Binder variants against a LysR family transcriptional regulator

The target was a LysR family transcriptional regulator from Pseudomonadota.

Target sequence: MTDSKTLRVRVMQGETIAFGPGKADLLQAIAQTGSISGAAREMEMSYRRAWLLVEEMNRCFASPLVATATGGARGGGAAVTELGQEVLARYRRMQKKAAASIAADLRHLQGLMSAVQPEGEDDHA

Starting nanobody (VHH) sequence: QLQLVESGGGLVQAGGSMRLSCAASRNVIWLETGWHRQAPGKQRELVAKIHLDDTSYADSVKGRFTISRDNTKNTVYLQMNSLKVEDTAVYYCAAFGRFSENTYWGQGTQVTVSS

Structure prediction before any mutation:
Amino acid sequence: MTDSKTLRVRVMQGETIAFGPGKADLLQAIAQTGSISGAAREMEMSYRRAWLLVEEMNRCFASPLVATATGGARGGGAAVTELGQEVLARYRRMQKKAAASIAADLRHLQGLMSAVQPEGEDDHA
Amino acid sequence: QLQLVESGGGLVQAGGSMRLSCAASRNVIWLETGWHRQAPGKQRELVAKIHLDDTSYADSVKGRFTISRDNTKNTVYLQMNSLKVEDTAVYYCAAFGRFSENTYWGQGTQVTVSS
Repeated sequence: MTDSKTLRVRVMQGETIAFGPGKADLLQAIAQTGSISGAAREMEMSYRRAWLLVEEMNRCFASPLVATATGGARGGGAAVTELGQEVLARYRRMQKKAAASIAADLRHLQGLMSAVQPEGEDDHA
Repeated sequence: QLQLVESGGGLVQAGGSMRLSCAASRNVIWLETGWHRQAPGKQRELVAKIHLDDTSYADSVKGRFTISRDNTKNTVYLQMNSLKVEDTAVYYCAAFGRFSENTYWGQGTQVTVSS
């Protein structure tokens, strides 16, 4: 039996993934840890990759999803903005609705597929 | 850098219930975490997994087993109800990175279901 993670929803802006499962997880982790470095550590993602994902998603929306405090001697921090919280909430709802709406077809396709591999793929570039 | 320690296994009669616990040394909400089992002479198989609020189950345990996570205790649970003799196995807690190749396994806990 395959798991419910075989469906990944991506919101595209041209060829860029403006928002997807990885960016959603990263936003939520930033909200919970209060920093990009903390989120990256908990997700076992490199700090550089996490920073590039934040920079990318902030460029894809009308205003930033993550606000950063200037670092320096006081150390940096990060917070999910009001827009970021709305985007995250709507994305989570979108993914649930999409999965529910196609569940029967997805089960049928999964029955035609070979054995399921453990999930480990990144959902963005 | 992540340790997983299972507990809660033992002997139980068919039809009974048991809860397995997997204590993690740090927060695992962002990892794909779950339970696998291996019966004698059989290959290890996925039983249940959880990532954030998303759960999935093997067909053989759907409706009988429930996976959950307590983030304040960094602990993942497997509630096993209506146990059958064929559920007898060593149960392993596992966690997999979604953005790394890291894999983590506990030592396993024996579950024996007697008729």

Every structure and binding outcome described here was computed rather than measured.

The first candidate carried L52K in the binder's CDR2. The starting design could not be placed reliably on the target, so Leu52 had no assignable contacts. The mutation was classified as neutral for predicted affinity, and the start remained the working design. Exchanging a hydrophobic side chain for a positive one left the binding mode unresolved.

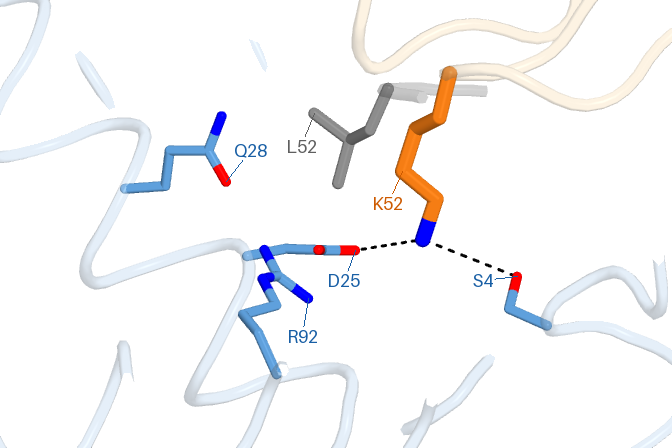
L52K near target Asp25, Gln28 and Arg92, with the old side chain gray, the new one orange and target residues blue. Here and below, any dashes link polar atoms that lie close in one sampled model; the text counts only contacts that most of the models share.

N27K/W30K replaced an amide and a large aromatic ring in CDR1, neither with known partners. If tested, this candidate would be expected to come out behind the working design. The lysines had no dependable contacts, and the effect of added charge could not be separated from loss of the original side chains.

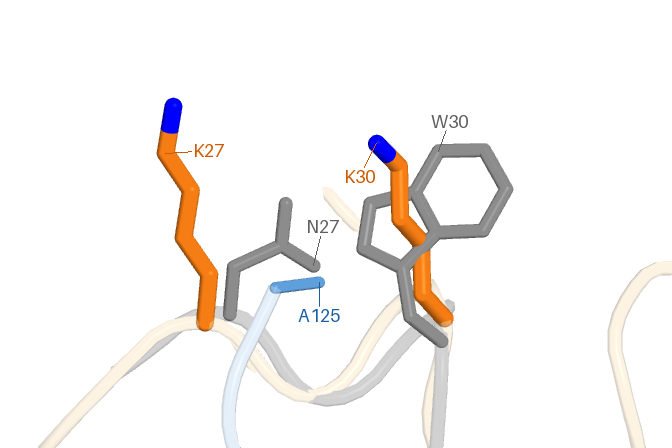
N27K/W30K with target Ala125, the old binder superimposed on the new pose.

W30L/L52D put a smaller aliphatic residue in CDR1 and an acid in CDR2, at sites whose contacts were undefined. The pair appeared detrimental to predicted binding. Its placement was uncertain too; reduced hydrophobic surface was a possible cause, attributable to neither mutation alone.

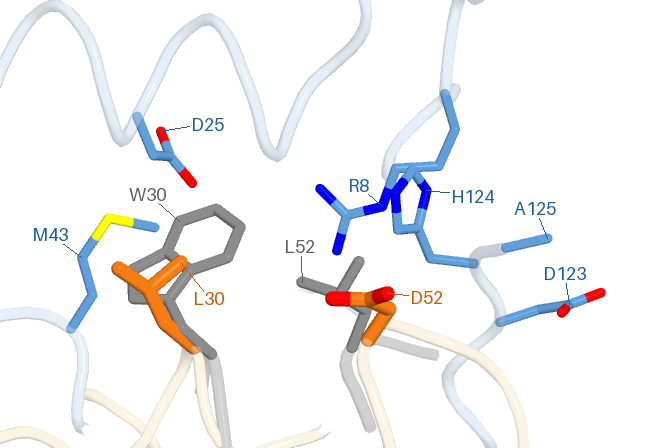
W30L/L52D with target Arg8, Asp25 and Met43, the old binder overlaid on the new pose.

N27I exchanged the polar Asn27 of CDR1, whose partners were unknown, for a branched hydrophobic residue. In the computational screen, it was predicted to weaken binding. No reliable contacts emerged to explain this, although asparagine may have supported the shape of the loop.

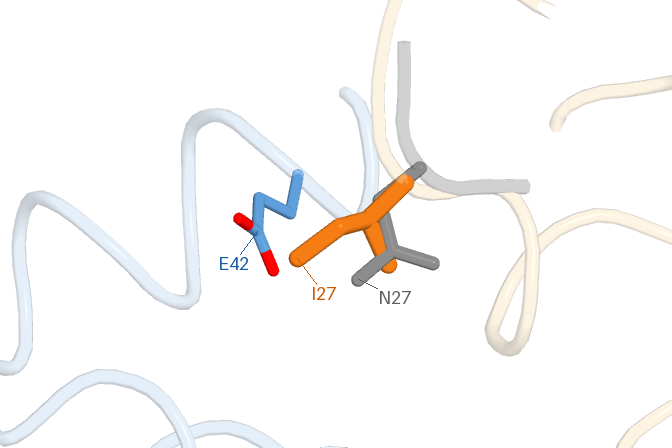
N27I beside target Glu42.

W30H changed the CDR1 tryptophan alone, again without a defined starting contact. Its effect on modelled binding was detrimental. His30 could not be located reliably against the target, but the result suggested that a small, polar ring was a poor substitute for a larger hydrophobic one.

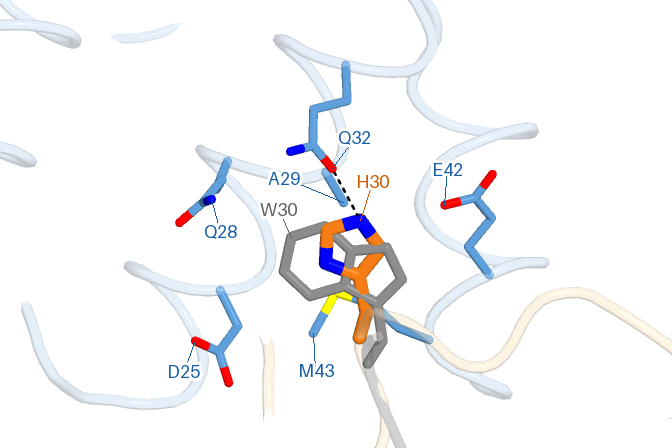
W30H among target Asp25, Gln28, Ala29, Gln32, Glu42 and Met43.

Y104S removed a CDR3 aromatic ring with no established partner while retaining a hydroxyl group. So altered, the binder was predicted to bind the target less readily. The complex stayed unresolved, though a hydroxyl on a short side chain apparently could not stand in for tyrosine.

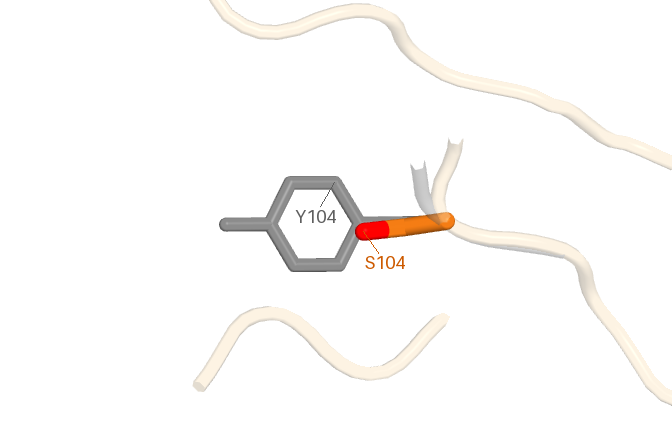
Y104S with the old binder overlaid on the new pose and no target residue close enough to draw.

S100G removed the side chain of Ser100 in CDR3, whose interactions were likewise undetermined. The prediction classified it as affinity-reducing. No trustworthy pose resulted; loss of a hydrogen-bonding group and greater loop flexibility were both plausible causes.

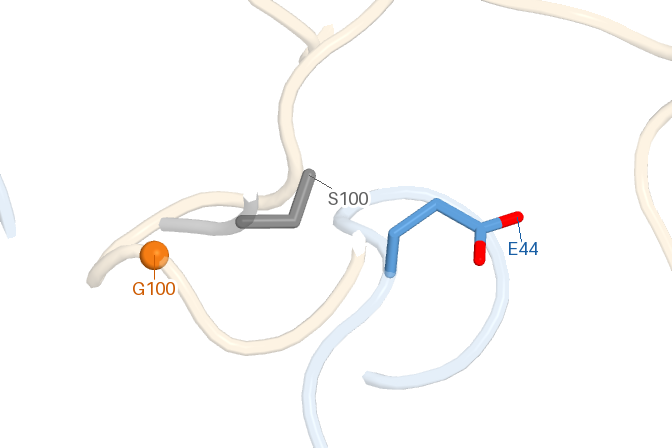
S100G beside target Glu44.

Y104N substituted an amide for the CDR3 tyrosine, which still lacked assigned contacts. In a test, it would be expected to trail the working design. Asn104 could not be placed with confidence, but the serine and asparagine results together suggested a need for tyrosine's ring or its reach.

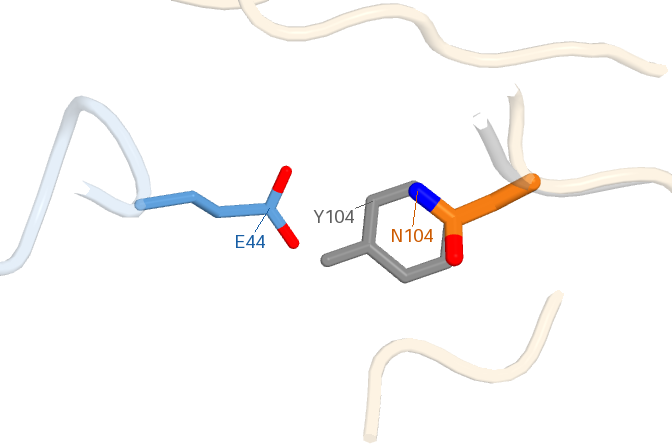
Y104N with target Glu44, the old binder superimposed on the new pose.

H51I/F99S removed rings from CDR2 and CDR3, neither with an identified partner. The combination appeared harmful to computed binding. There were no dependable contacts to explain the loss or apportion it between the mutations.

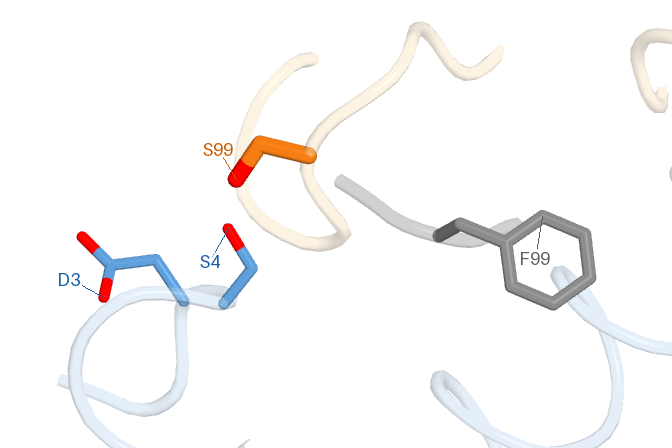
F99S with target Asp3 and Ser4, the old binder overlaid on the new pose.

F99H gave CDR3 a more polar ring in place of Phe99, whose contacts were unknown. The screen predicted essentially unchanged binding, so the start remained the working design. This candidate did adopt a defined pose, with His99 lying against target Met43 and Met45. A ring seemed compatible with these methionines, although histidine offered no net advantage.

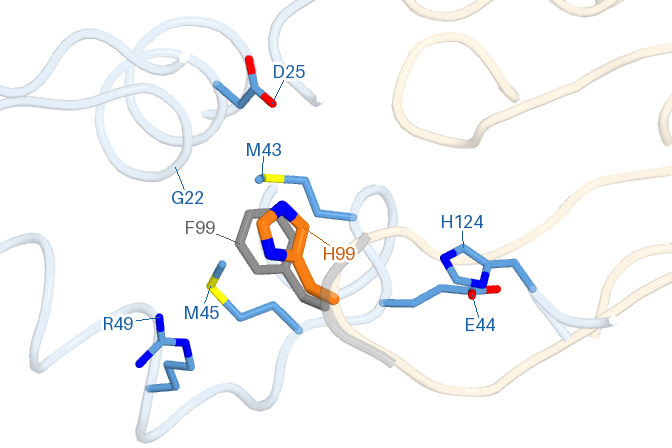
F99H among target Gly22, Met43, Met45 and Arg49.

H51F/F99W enlarged the rings at binder positions 51 and 99, both without assigned contacts in the working design. The effect on predicted binding was favorable, and this candidate became the working design. Trp99 nestled against target Gly22, Met43, Met45 and Arg49, whereas Phe51 only grazed target Asp25. The broad indole probably suited the flexible methionines and the surface left open by glycine, although the two mutations were not evaluated separately.

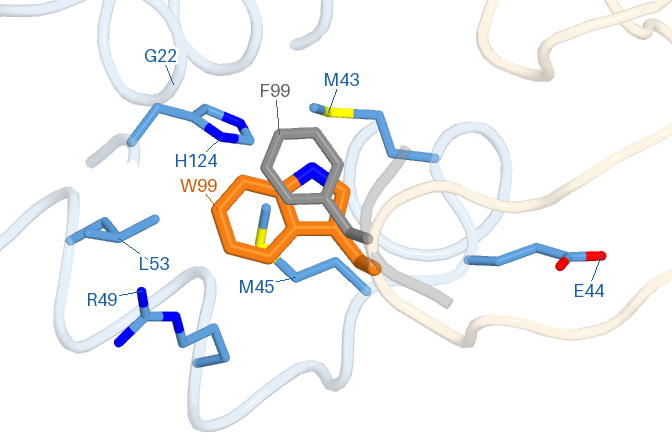
F99W among target Gly22, Met43, Met45, Arg49 and Leu53.

W99P replaced the CDR3 indole that lay against target Gly22, Met43, Met45 and Arg49. With proline there, the binder was predicted to bind far less readily, and Trp99 was retained. The candidate no longer had a reliable pose. Proline probably both removed the packing surface and constrained the loop backbone.

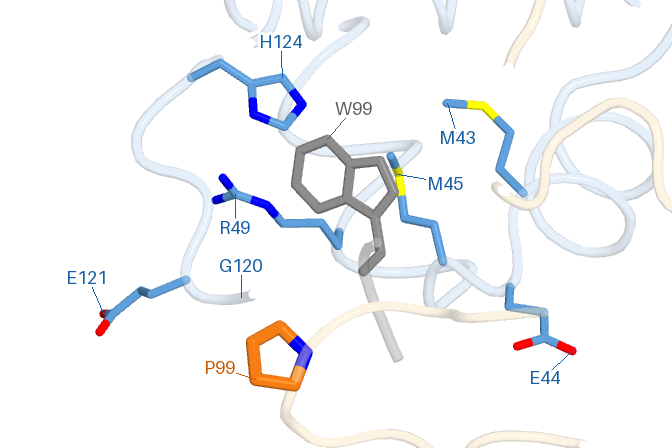
W99P overlaid on the earlier design's pose, with target Met43, Glu44, Met45 and Arg49.

I29Q/E32D altered CDR1, where Ile29 made marginal contact with target Glu42 and Glu32 formed a salt bridge with target Lys5. The pair was classified computationally as affinity-enhancing and was carried forward. Binder Gln29 formed a hydrogen bond to target Gln32, while the shorter Asp32 kept the salt bridge. Elsewhere, binder Arg26 gained packing against target Glu44, and Phe51 settled against target Asp25. Replacing a barely engaged hydrophobic residue with a hydrogen-bonding amide may have helped, but its contribution was not isolated.

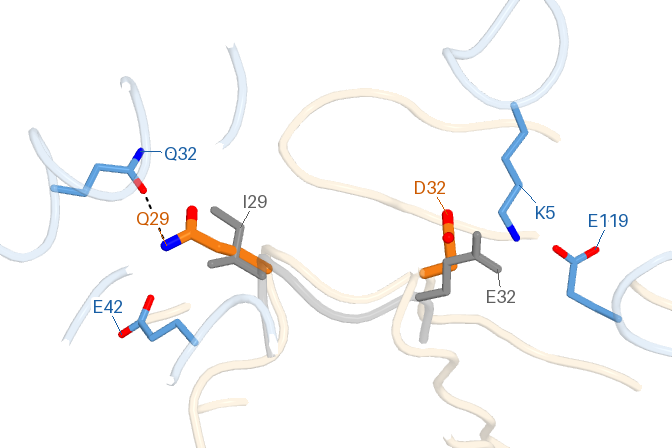
I29Q/E32D with target Lys5, Gln32 and Glu42.

W30K/S56F changed CDR1 and CDR2. Trp30 had rested against target Asp25, Gln28, Ala29, Glu42 and Met43 and hydrogen-bonded to Gln32, while Ser56 scarcely reached target Met1. If tested, the candidate would be expected to fall far behind the working design. Its binding mode became indeterminate. Loss of the extensive Trp30 packing was the likelier cause, with lysine apparently unable to compensate despite nearby acids, though Phe56 could have contributed.

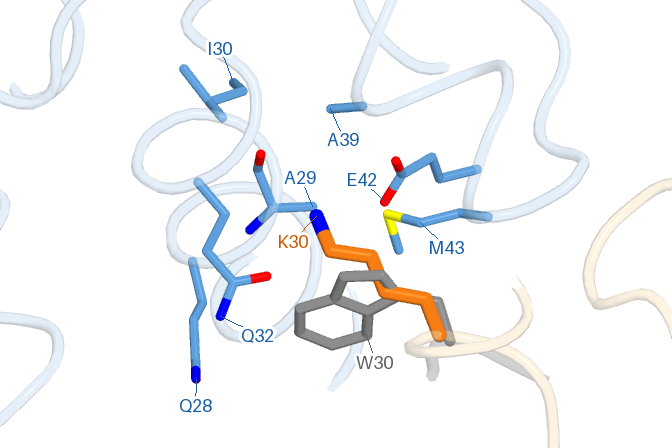
W30K overlaid on the earlier design's pose, with target Gln28, Ala29, Gln32, Glu42 and Met43.

L31F introduced a ring at a CDR1 position where leucine packed against target Glu44. It appeared beneficial to modelled binding and joined the working design. Phe31 kept the same partner, but the pose shifted: binder Arg26 traded its packing against Glu44 for a hydrogen bond to the backbone of target Arg41, and Trp30 lost its hydrogen bond to target Gln32. The flat ring may have covered the aliphatic part of Glu44 better, or the gain may have come from the repositioning.

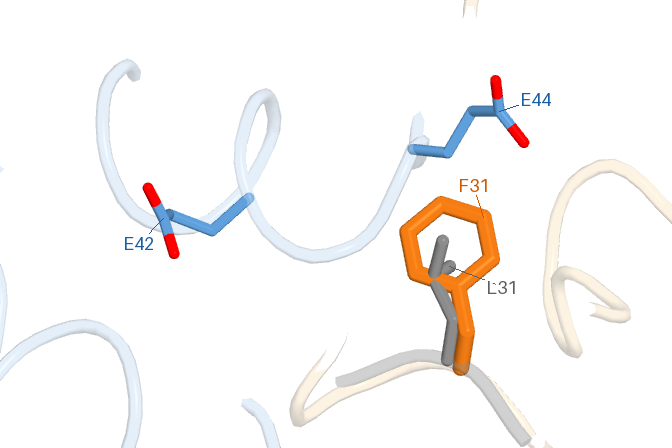
L31F beside target Glu42 and Glu44.

W30F/F31L reduced the ring that contacted target Asp25, Gln28, Ala29, Glu42 and Met43, and restored leucine where Phe31 met target Glu44. In the screen, the pair was predicted to leave binding about the same, and it was not adopted. Phe30 packed against target Gln28, Ala29, Gln32, Glu42 and Met43, and Leu31 against Glu44. In the shifted pose, binder Arg26 lost its bond to target Arg41, and Trp99 lost a contact it had acquired with target Leu53. Phenylalanine thus seemed adequate at position 30, and it may have offset the reversal at position 31 or made that ring less useful.

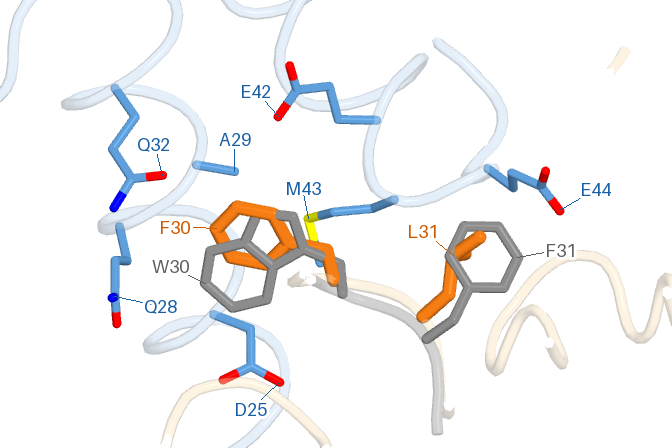
W30F/F31L among target Gln28, Ala29, Gln32, Glu42, Met43 and Glu44.

R98K preserved the positive charge of a CDR3 residue that only brushed target Lys5 and Asp25. Its effect on computed binding was unfavorable, and Arg98 was kept. The binder moved, bringing Lys98 and Trp99 against target His124 and breaking the hydrogen bond from Arg26 to the target Arg41 backbone. Contacts so near the target's C terminus, which may be mobile, were perhaps poor compensation for that bond.

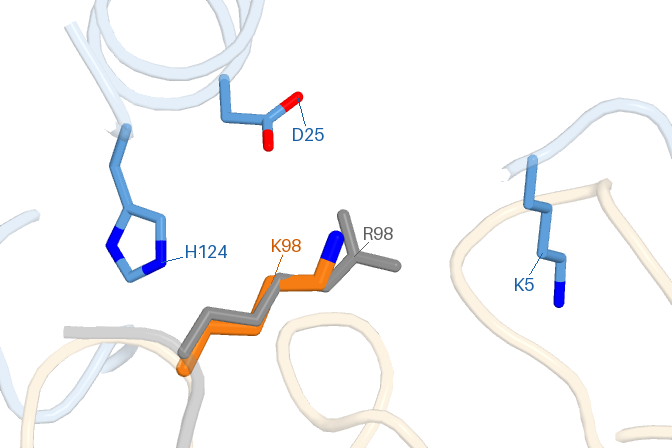
R98K with target Lys5, Asp25 and His124.

W30F/F51H changed two rings that both lay against target Asp25, with Trp30 also covering Gln28, Ala29, Glu42 and Met43. Carrying this pair, the binder was predicted to bind much as before, and the working design stood. Phe30 kept the same partners, and His51 formed a hydrogen bond to Asp25. As the pose shifted, binder Trp99 gained target Pro21 but lost Arg49 and Leu53. The new polar interaction may have balanced the packing that was given up.

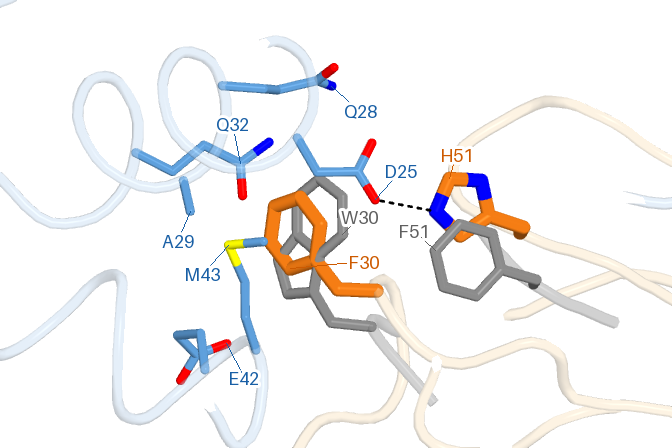
W30F/F51H among target Asp25, Gln28, Ala29, Glu42 and Met43.

L52M/Y104M placed methionines in CDR2 and CDR3. Leu52 had made only glancing contact with target Gln28 and Arg92, whereas Tyr104 both packed against target Glu44 and hydrogen-bonded to it. The prediction classified the pair as strongly affinity-reducing, and it was not retained. No reliable pose remained. Loss of the tyrosine ring and hydroxyl was the more plausible cause, consistent with Y104S and Y104N, although an effect of Met52 was not excluded.

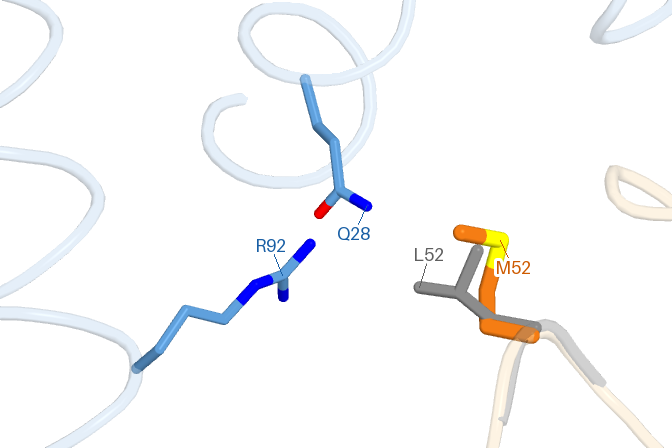
L52M overlaid on the earlier design's pose, with target Gln28 and Arg92.

The best design in the series carried I29Q/L31F/E32D/H51F/F99W. It ranked far above the start in predicted binding, and its interface was modelled with moderate confidence.

Final sequence: QLQLVESGGGLVQAGGSMRLSCAASRNVQWFDTGWHRQAPGKQRELVAKIFLDDTSYADSVKGRFTISRDNTKNTVYLQMNSLKVEDTAVYYCAAFGRWSENTYWGQGTQVTVSS

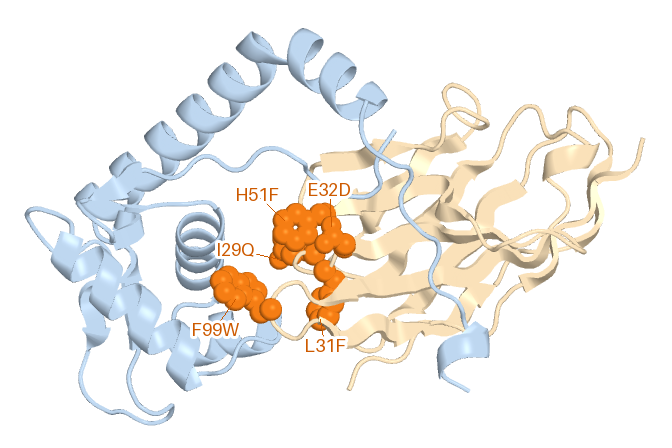
The whole final complex, with the target pale blue, the binder pale orange and side chains that differ from the start as orange spheres.

Overall, the predictions favored large aromatic residues at binder positions 30 and 99, both meeting target Met43. Trp99 also covered target Gly22, Met45, Arg49 and Leu53, while Trp30 covered Asp25, Gln28, Ala29 and Glu42; phenylalanine was tolerated at position 30 in paired mutations. Target Glu44 was the other focus, with binder Phe31 packed against it and Ser100 and Tyr104 supplying both packing and hydrogen bonds. Around this core, the favored design had an amide at position 29 bonded to target Gln32, Arg26 bonded to the backbone of target Arg41 and Glu42, and Phe51 against target Asp25, where histidine also served alongside Phe30. It also kept an acid at binder position 32, although the salt bridge to target Lys5 was not among the final contacts.

The predictions disfavored histidine at binder position 30, proline at 99, glycine at 100 and short polar residues at 104, as well as combinations placing lysine or leucine at 30, serine at 99 or methionine at 104. They also favored leaving Asn27 and Arg98 in place, even though neither made a prominent contact with the target.